# Mutating a minibinder against Ribonuclease HI

The target is Ribonuclease HI from Aquabacterium.

Target sequence: MSDVSLWQLACDGSAVPNPGRQGLAAVLRSPSGERHAQALAWPSSGCNNEAELRALMLGLAMAQAHGARQLQIQTDSSVLVDQLADGRIPTIQRLLPLLQEALNALAGFDQIQWLWVPRHRNAEADALARGVHGLGPKPGRAVGSKKKRRKL

Starting binder sequence: SYFAIMAARRLAMRFLQVKSGVKMRVVELRDQRGRPVYRVTVRAPSGRSVEIDITARARVLTIRFHR

Structure prediction before any mutation:
Amino acid sequence: MSDVSLWQLACDGSAVPNPGRQGLAAVLRSPSGERHAQALAWPSSGCNNEAELRALMLGLAMAQAHGARQLQIQTDSSVLVDQLADGRIPTIQRLLPLLQEALNALAGFDQIQWLWVPRHRNAEADALARGVHGLGPKPGRAVGSKKKRRKL
Amino acid sequence: SYFAIMAARRLAMRFLQVKSGVKMRVVELRDQRGRPVYRVTVRAPSGRSVEIDITARARVLTIRFHR
């Protein structure tokens, strides 16, 4: 497999209110730089953590549909890091069905790379997800930021 | 490093959907700044395997899935 077969995915999800309407966004870039993006409202209510997991699954489905086998996932989500990329953190039981779906979807690839970034470096996916709720670009301390999800 | 390696093993077992009977191999690597990265390979009795590159702080970098 060529080193130039790596796809890039950034995703973000939020519930506004929390819990409430789940806005999901995913931005996929091909190895040649082609951009594909989706944003949508999930049909049922949920919390921020559920929205983050659903946004990841939206992005994974997009990547699979484009034939991606090797995927770099950029995220600033604490739930994704803690629950999918850190074996020391106990499973949050109420999220277990979604976590199992995410683990199954991830295992459908040949390779996953995790790229953990601060929120300001995930701005494109964040803006798309906020657009689902009719919100403008986040100020430096925007309501509904991913940092606040850990307090819920 | 022991905690990071065991965290990778636990995560790999979740991907493999197994609770026991795995074989594990660990290779210590260095990143571009000289910091340790552990490549943990876990093989299920079925022959499927998962390979995880993980930092000393238990941050997963790469997961590779092998039939």

All structures and binding changes here come from a computer model's assessment of each variant's interface, not from measurement.

## 1. F65V

Problem: Binder F65, on strand 4, rests against target L106 and A107 and shares a backbone hydrogen bond with target D110. How does F65V compare with the starting design, the first incumbent?

Solution: It is expected to be a far weaker binder and is dropped. The model cannot place it reliably on the target. Valine suits a strand, but is probably too short to cover this nonpolar patch.

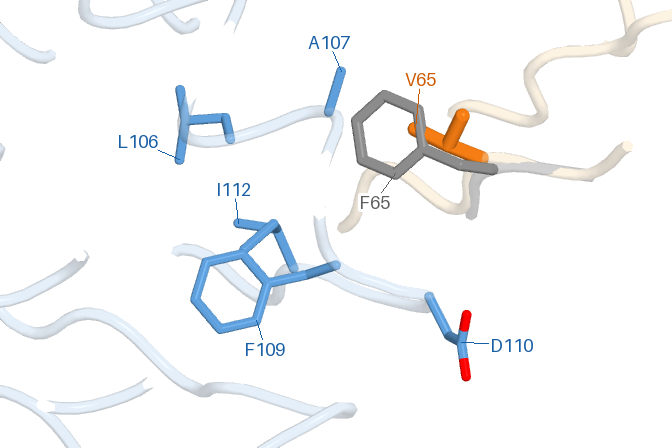
F65V is overlaid on the earlier pose, with the old side chain gray, the new one orange, and target residues including L106, A107 and D110 blue. Only one of the repeated predictions is pictured each time, with dashes for its possible hydrogen bonds; a bond that most other predictions lack is treated as absent in the text.

## 2. L11R

Problem: On binder helix 1, L11 touches target L84 and A85. What follows from L11R?

Solution: The variant underperforms badly in silico, with no dependable docking position, so the incumbent stays. Pushing a long, charged side chain against nonpolar residues is the likely cost.

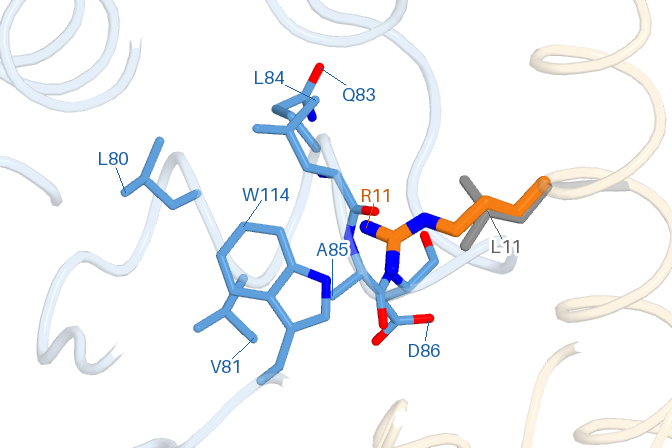
L11R is superimposed on the earlier pose near target L84, A85 and W114.

## 3. F65A

Problem: F65A trims the binder ring that meets target L106 and A107 to a methyl group. How does it fare?

Solution: A much weaker binder is expected, and the mutation is discarded. Its placement is uncertain. Alanine can still form backbone hydrogen bonds, which suggests that the missing side-chain packing is responsible.

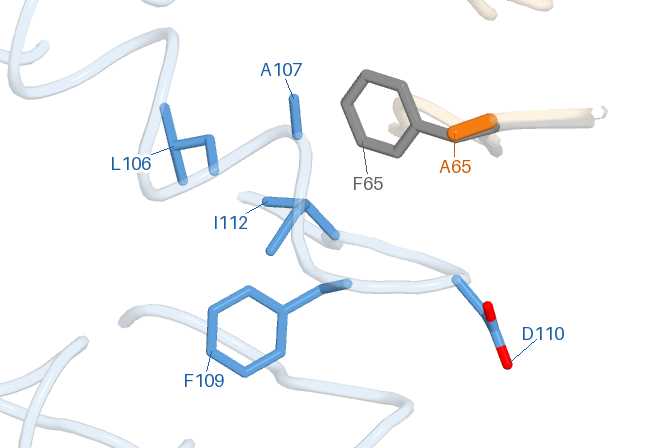
F65A is shown beside target L106, A107 and D110.

## 4. V27E

Problem: V27, on binder strand 1, has no lasting contact with the target. What does V27E do?

Solution: It outperforms the starting design in silico and becomes the incumbent. E27 has no lasting target contact either, so the contacts leave the gain unexplained.

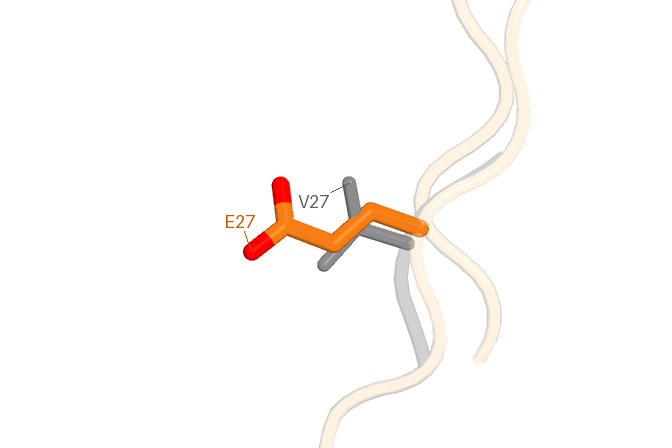
V27E is shown with no target residue near enough to draw.

## 5. R67W

Problem: The binder's terminal R67 forms a salt bridge with target D110, but also lies near the positive target R69. What is the effect of R67W?

Solution: This variant is expected to be a far weaker binder, and R67 stays. No trustworthy complex emerges. Tryptophan removes the attraction along with any repulsion, and its bulk may fit poorly beside these polar loops.

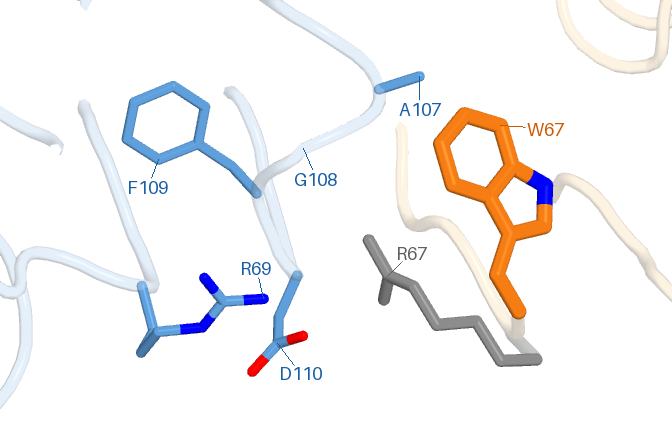
R67W is laid over the earlier pose near target R69, F109 and D110.

## 6. F65G

Problem: What happens when F65G removes the binder side chain lying against target L106 and A107?

Solution: The variant greatly underperforms the incumbent in silico and is set aside. The model finds no convincing bound arrangement. Glycine offers no side-chain packing, and its flexibility may also loosen the strand.

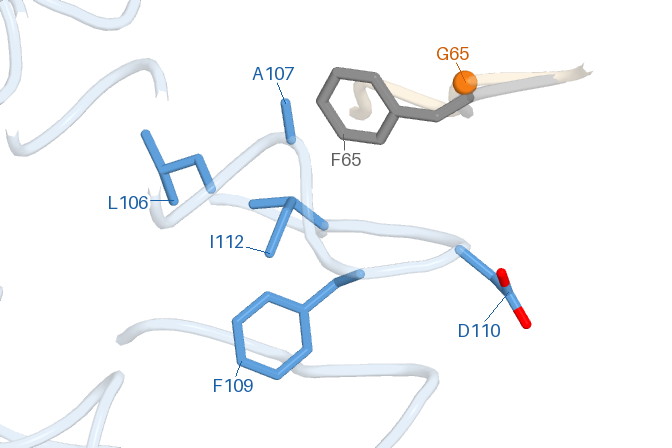
F65G is overlaid on the earlier pose beside target L106, A107 and D110.

## 7. F15M and R64D

Problem: Binder F15, on helix 1, contacts target L103 and L106, while binder R64, on strand 4, touches and hydrogen-bonds to target Q111. How do F15M and R64D fare together?

Solution: The result is expected to be a much weaker binder, so neither is kept. Its position on the target is unresolved. Losing an aromatic ring and placing a negative charge near target D110 could both hurt, but this pair cannot separate them.

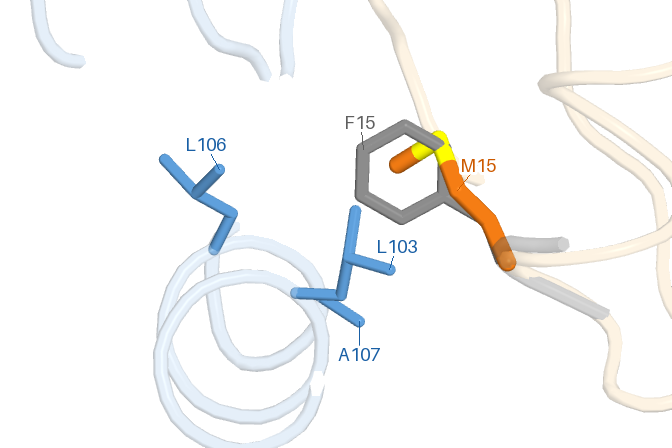
F15M is superimposed on the earlier pose with target L103, L106 and A107.

## 8. R57W and R67H

Problem: Binder loop residue R57 hydrogen-bonds through its backbone to target R88, and binder R67 pairs with target D110 near R69. What comes of R57W with R67H?

Solution: The variant roughly matches the incumbent in silico and does not replace it. W57 keeps the backbone bond, which needs no particular side chain. H67 loses the salt bridge but hydrogen-bonds to the backbone of target F109, perhaps compensating. The two mutations could also offset each other.

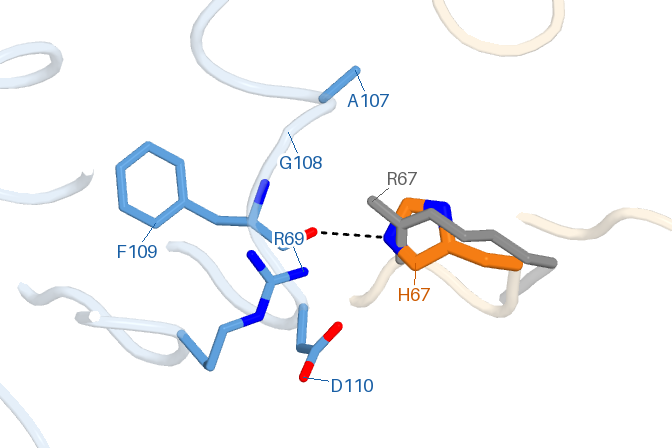
R67H is shown with target R69, F109 and D110.

## 9. K19E and R64K

Problem: Binder loop residue K19 makes no persistent target contact, whereas binder R64 touches and hydrogen-bonds to target Q111. How does K19E with R64K compare?

Solution: It is expected to be a stronger binder, and both mutations join V27E in the incumbent. E19 makes no persistent contact, and K64 touches Q111 without the hydrogen bond. On binder helix 1, F3 gains contact with target D86, A7 shifts from target G87 to A85, and R10 bonds to the A85 backbone. Binder R14 and A58 lose contact with target L103 and R88, respectively. The helix may sit more favorably, but neither mutation can be credited alone.

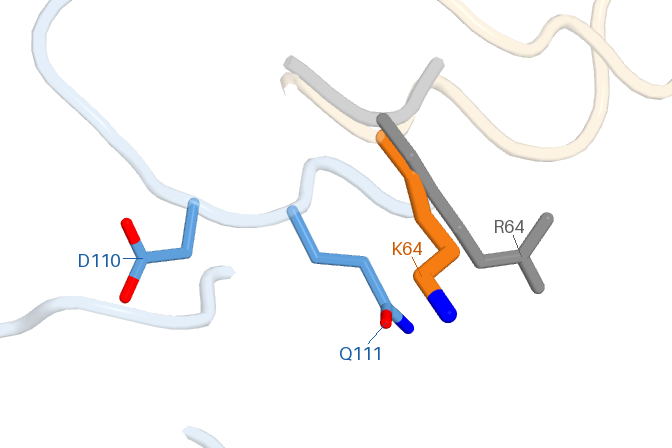
R64K is shown beside target D110 and Q111.

## 10. R59M and F65I

Problem: Binder loop residue R59 lies against target W116, and binder F65 covers target L106 and A107. What do R59M and F65I do?

Solution: Together they underperform by a wide margin in silico and are dropped. M59 still meets W116. I65 retains target A107 and the backbone bond to D110, but misses L106, and binder R10 and R67 lose bonds to target A85 and F109, respectively. Isoleucine's shorter reach is a plausible cause, although R59M may contribute.

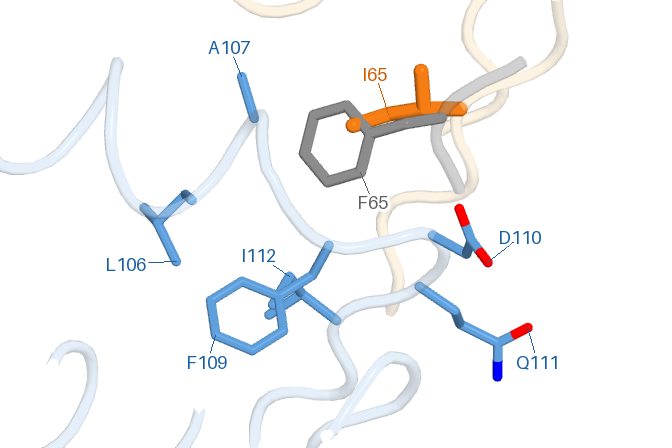
F65I is shown among target L106, A107 and D110.

## 11. K64L

Problem: Binder K64 leans on target Q111. What is the outcome of K64L?

Solution: A far weaker binder is expected, so lysine remains. L64 still touches Q111, and binder V60 gains contact with target W114, so the contacts do not explain the drop. A positive charge may be useful near target D110, though no salt bridge from this position appears.

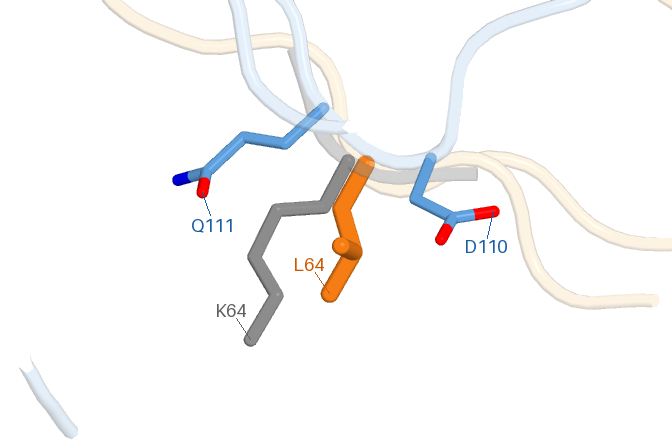
K64L is shown next to target D110 and Q111.

## 12. F15L and T62V

Problem: Binder F15 spans target L103 and L106, while T62, on binder strand 4, touches target Q111. How does F15L with T62V perform?

Solution: It underperforms in silico, leaving the incumbent in place. L15 reaches only L103, while V62 touches target Q113 as well as Q111. Binder F3 and A7 shift their contacts to target G87, and binder R10 loses its bond to target A85. Reduced coverage of L106 or loss of threonine's hydroxyl could be responsible.

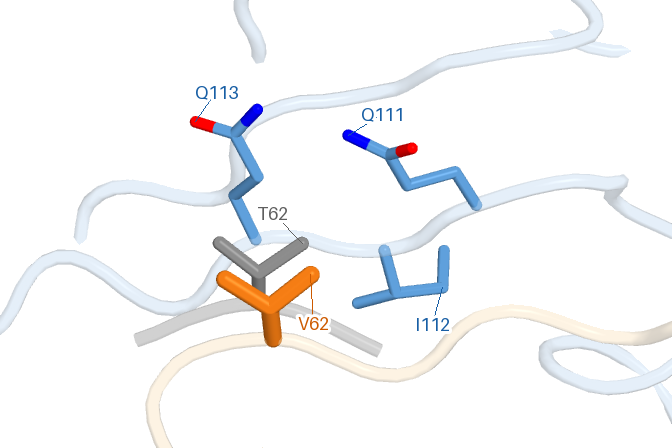
T62V is shown alongside target Q111, I112 and Q113.

## 13. R67N

Problem: In the incumbent, binder R67 sits near target R69, forms a salt bridge with D110 and hydrogen-bonds to the backbones of target A107 and F109. What does R67N change?

Solution: The variant is expected to be a much weaker binder and is not retained. N67 has no stable target contact, and binder F3 loses target D86 and R88 as helix contacts rearrange. Asparagine apparently cannot supply the polar links that arginine, or even histidine, makes here.

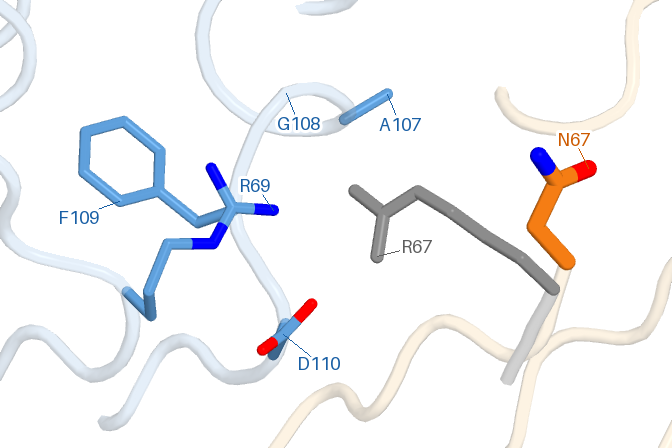
R67N is shown near target R69, A107, F109 and D110.

## 14. R10N and F65L

Problem: Binder R10 hydrogen-bonds to the backbone of target A85, and binder F65 rests on target L106 and A107. Where do R10N and F65L leave the design?

Solution: It underperforms heavily in silico, and the incumbent holds. N10 bonds to the backbone of target G87 instead. L65 keeps A107 and the backbone bond to target D110 but, like isoleucine, loses L106. This fits a need for the phenyl ring, without isolating it from R10N.

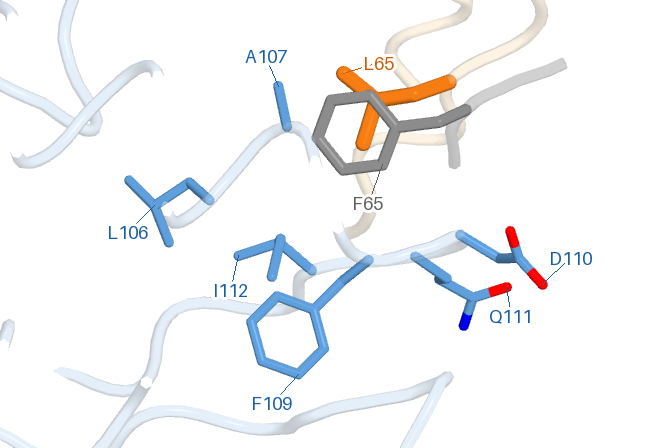
F65L is shown with target L106, A107 and D110.

## 15. R14F and L61M

Problem: R14, on binder helix 1, touches target L84, and L61, on binder strand 4, pairs backbones with target W114. What results from R14F with L61M?

Solution: A weaker binder is expected, and neither mutation is carried forward. M61 preserves the backbone pairing, while F14 meets target Q100 and L103 instead of L84. Binder F3 and R10 lose their respective contacts with target R88 and A85. The new ring may unsettle the helix, though L61M could share the cost.

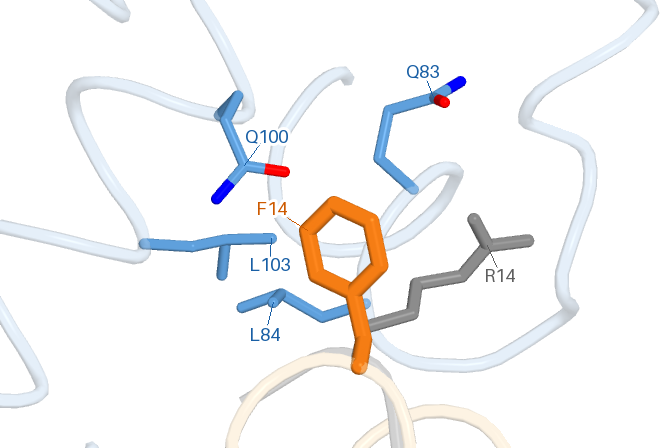
R14F is shown among target Q83, L84, Q100 and L103.

## 16. L61R and R67M

Problem: Binder L61 shares a backbone bond with target W114, and binder R67 makes polar links to target A107, F109 and D110. How do L61R and R67M fare?

Solution: In silico the pair underperforms severely and is discarded. No reliable binding geometry is found. Methionine cannot reproduce arginine's polar links, and a charge at binder position 61 may disturb the strand, so either could be at fault.

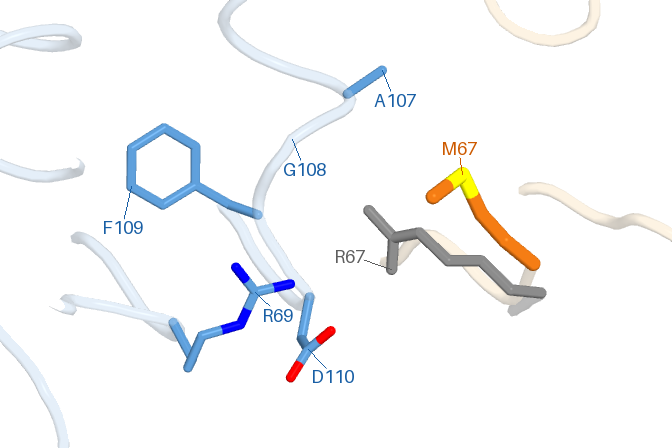
R67M is laid over the earlier pose near target A107, F109 and D110.

## 17. T62I

Problem: Binder T62 sits against target Q111. What is the effect of T62I?

Solution: This is expected to be a far weaker binder, so threonine stays. I62 touches target Q111 and Q113, as valine does. Helix contacts again move from target A85 and D86 toward G87. A small polar side chain probably suits these glutamines better than a hydrophobic one, despite the added contact.

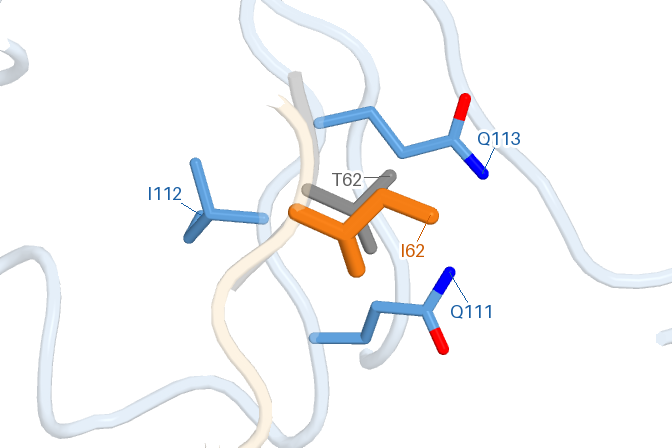
T62I is shown beside target Q111, I112 and Q113.

## 18. F15M

Problem: Binder F15 contacts target L103 and L106. What does F15M do by itself?

Solution: It underperforms the incumbent sharply in silico and is dropped. M15 keeps L106 but loses L103, while binder A7 and R10 lose target A85 and binder R14 loses target L84. Since leucine also covers only part of this patch, the broad ring seems necessary to span it.

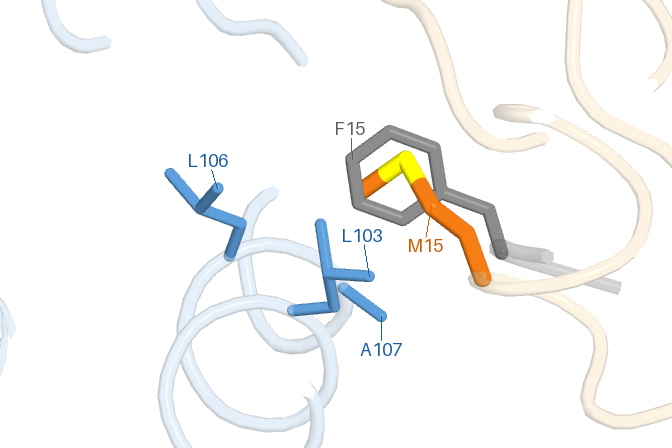
F15M is shown with target L103, L106 and A107.

## What the predictions favor

The best design is variant 9, carrying K19E, V27E and R64K. It is expected to be a far stronger binder than the start, and its interface is predicted with confidence.

Final binder sequence: SYFAIMAARRLAMRFLQVESGVKMRVEELRDQRGRPVYRVTVRAPSGRSVEIDITARARVLTIKFHR

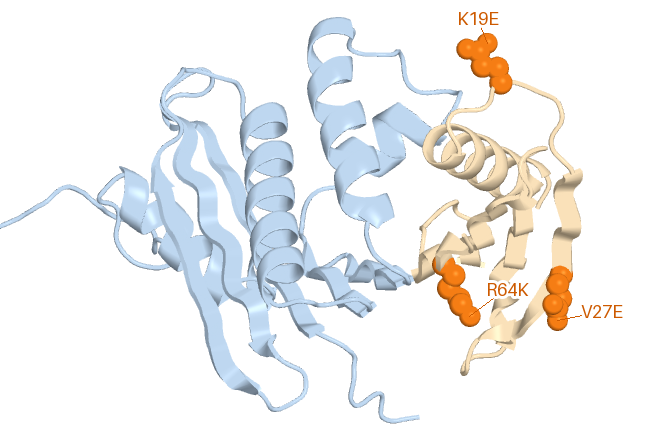
The whole final complex shows the target in pale blue, the binder in pale orange, and side chains that differ from the start as orange spheres.

The predictions favor a binder strand whose L61, I63 and F65 pair backbones with target W114, I112 and D110, beside a helix that covers nonpolar target residues. Phenylalanine is preferred at binder positions 15 and 65, spanning target L103, L106 and A107, and binder L11 suits target L84.

Around this core, they favor polar binder side chains: threonine at 62 and lysine at 64 beside target Q111, and arginine at 67 reaching target D110 and the nearby backbone, with histidine possibly tolerated. Away from the interface, glutamate helps at binder position 27 and may help at 19.

The changes to avoid, by these predictions, are replacing either phenylalanine with a smaller or nonaromatic residue, putting arginine at 11, making 62 or 64 hydrophobic, and removing the polar contacts at 67.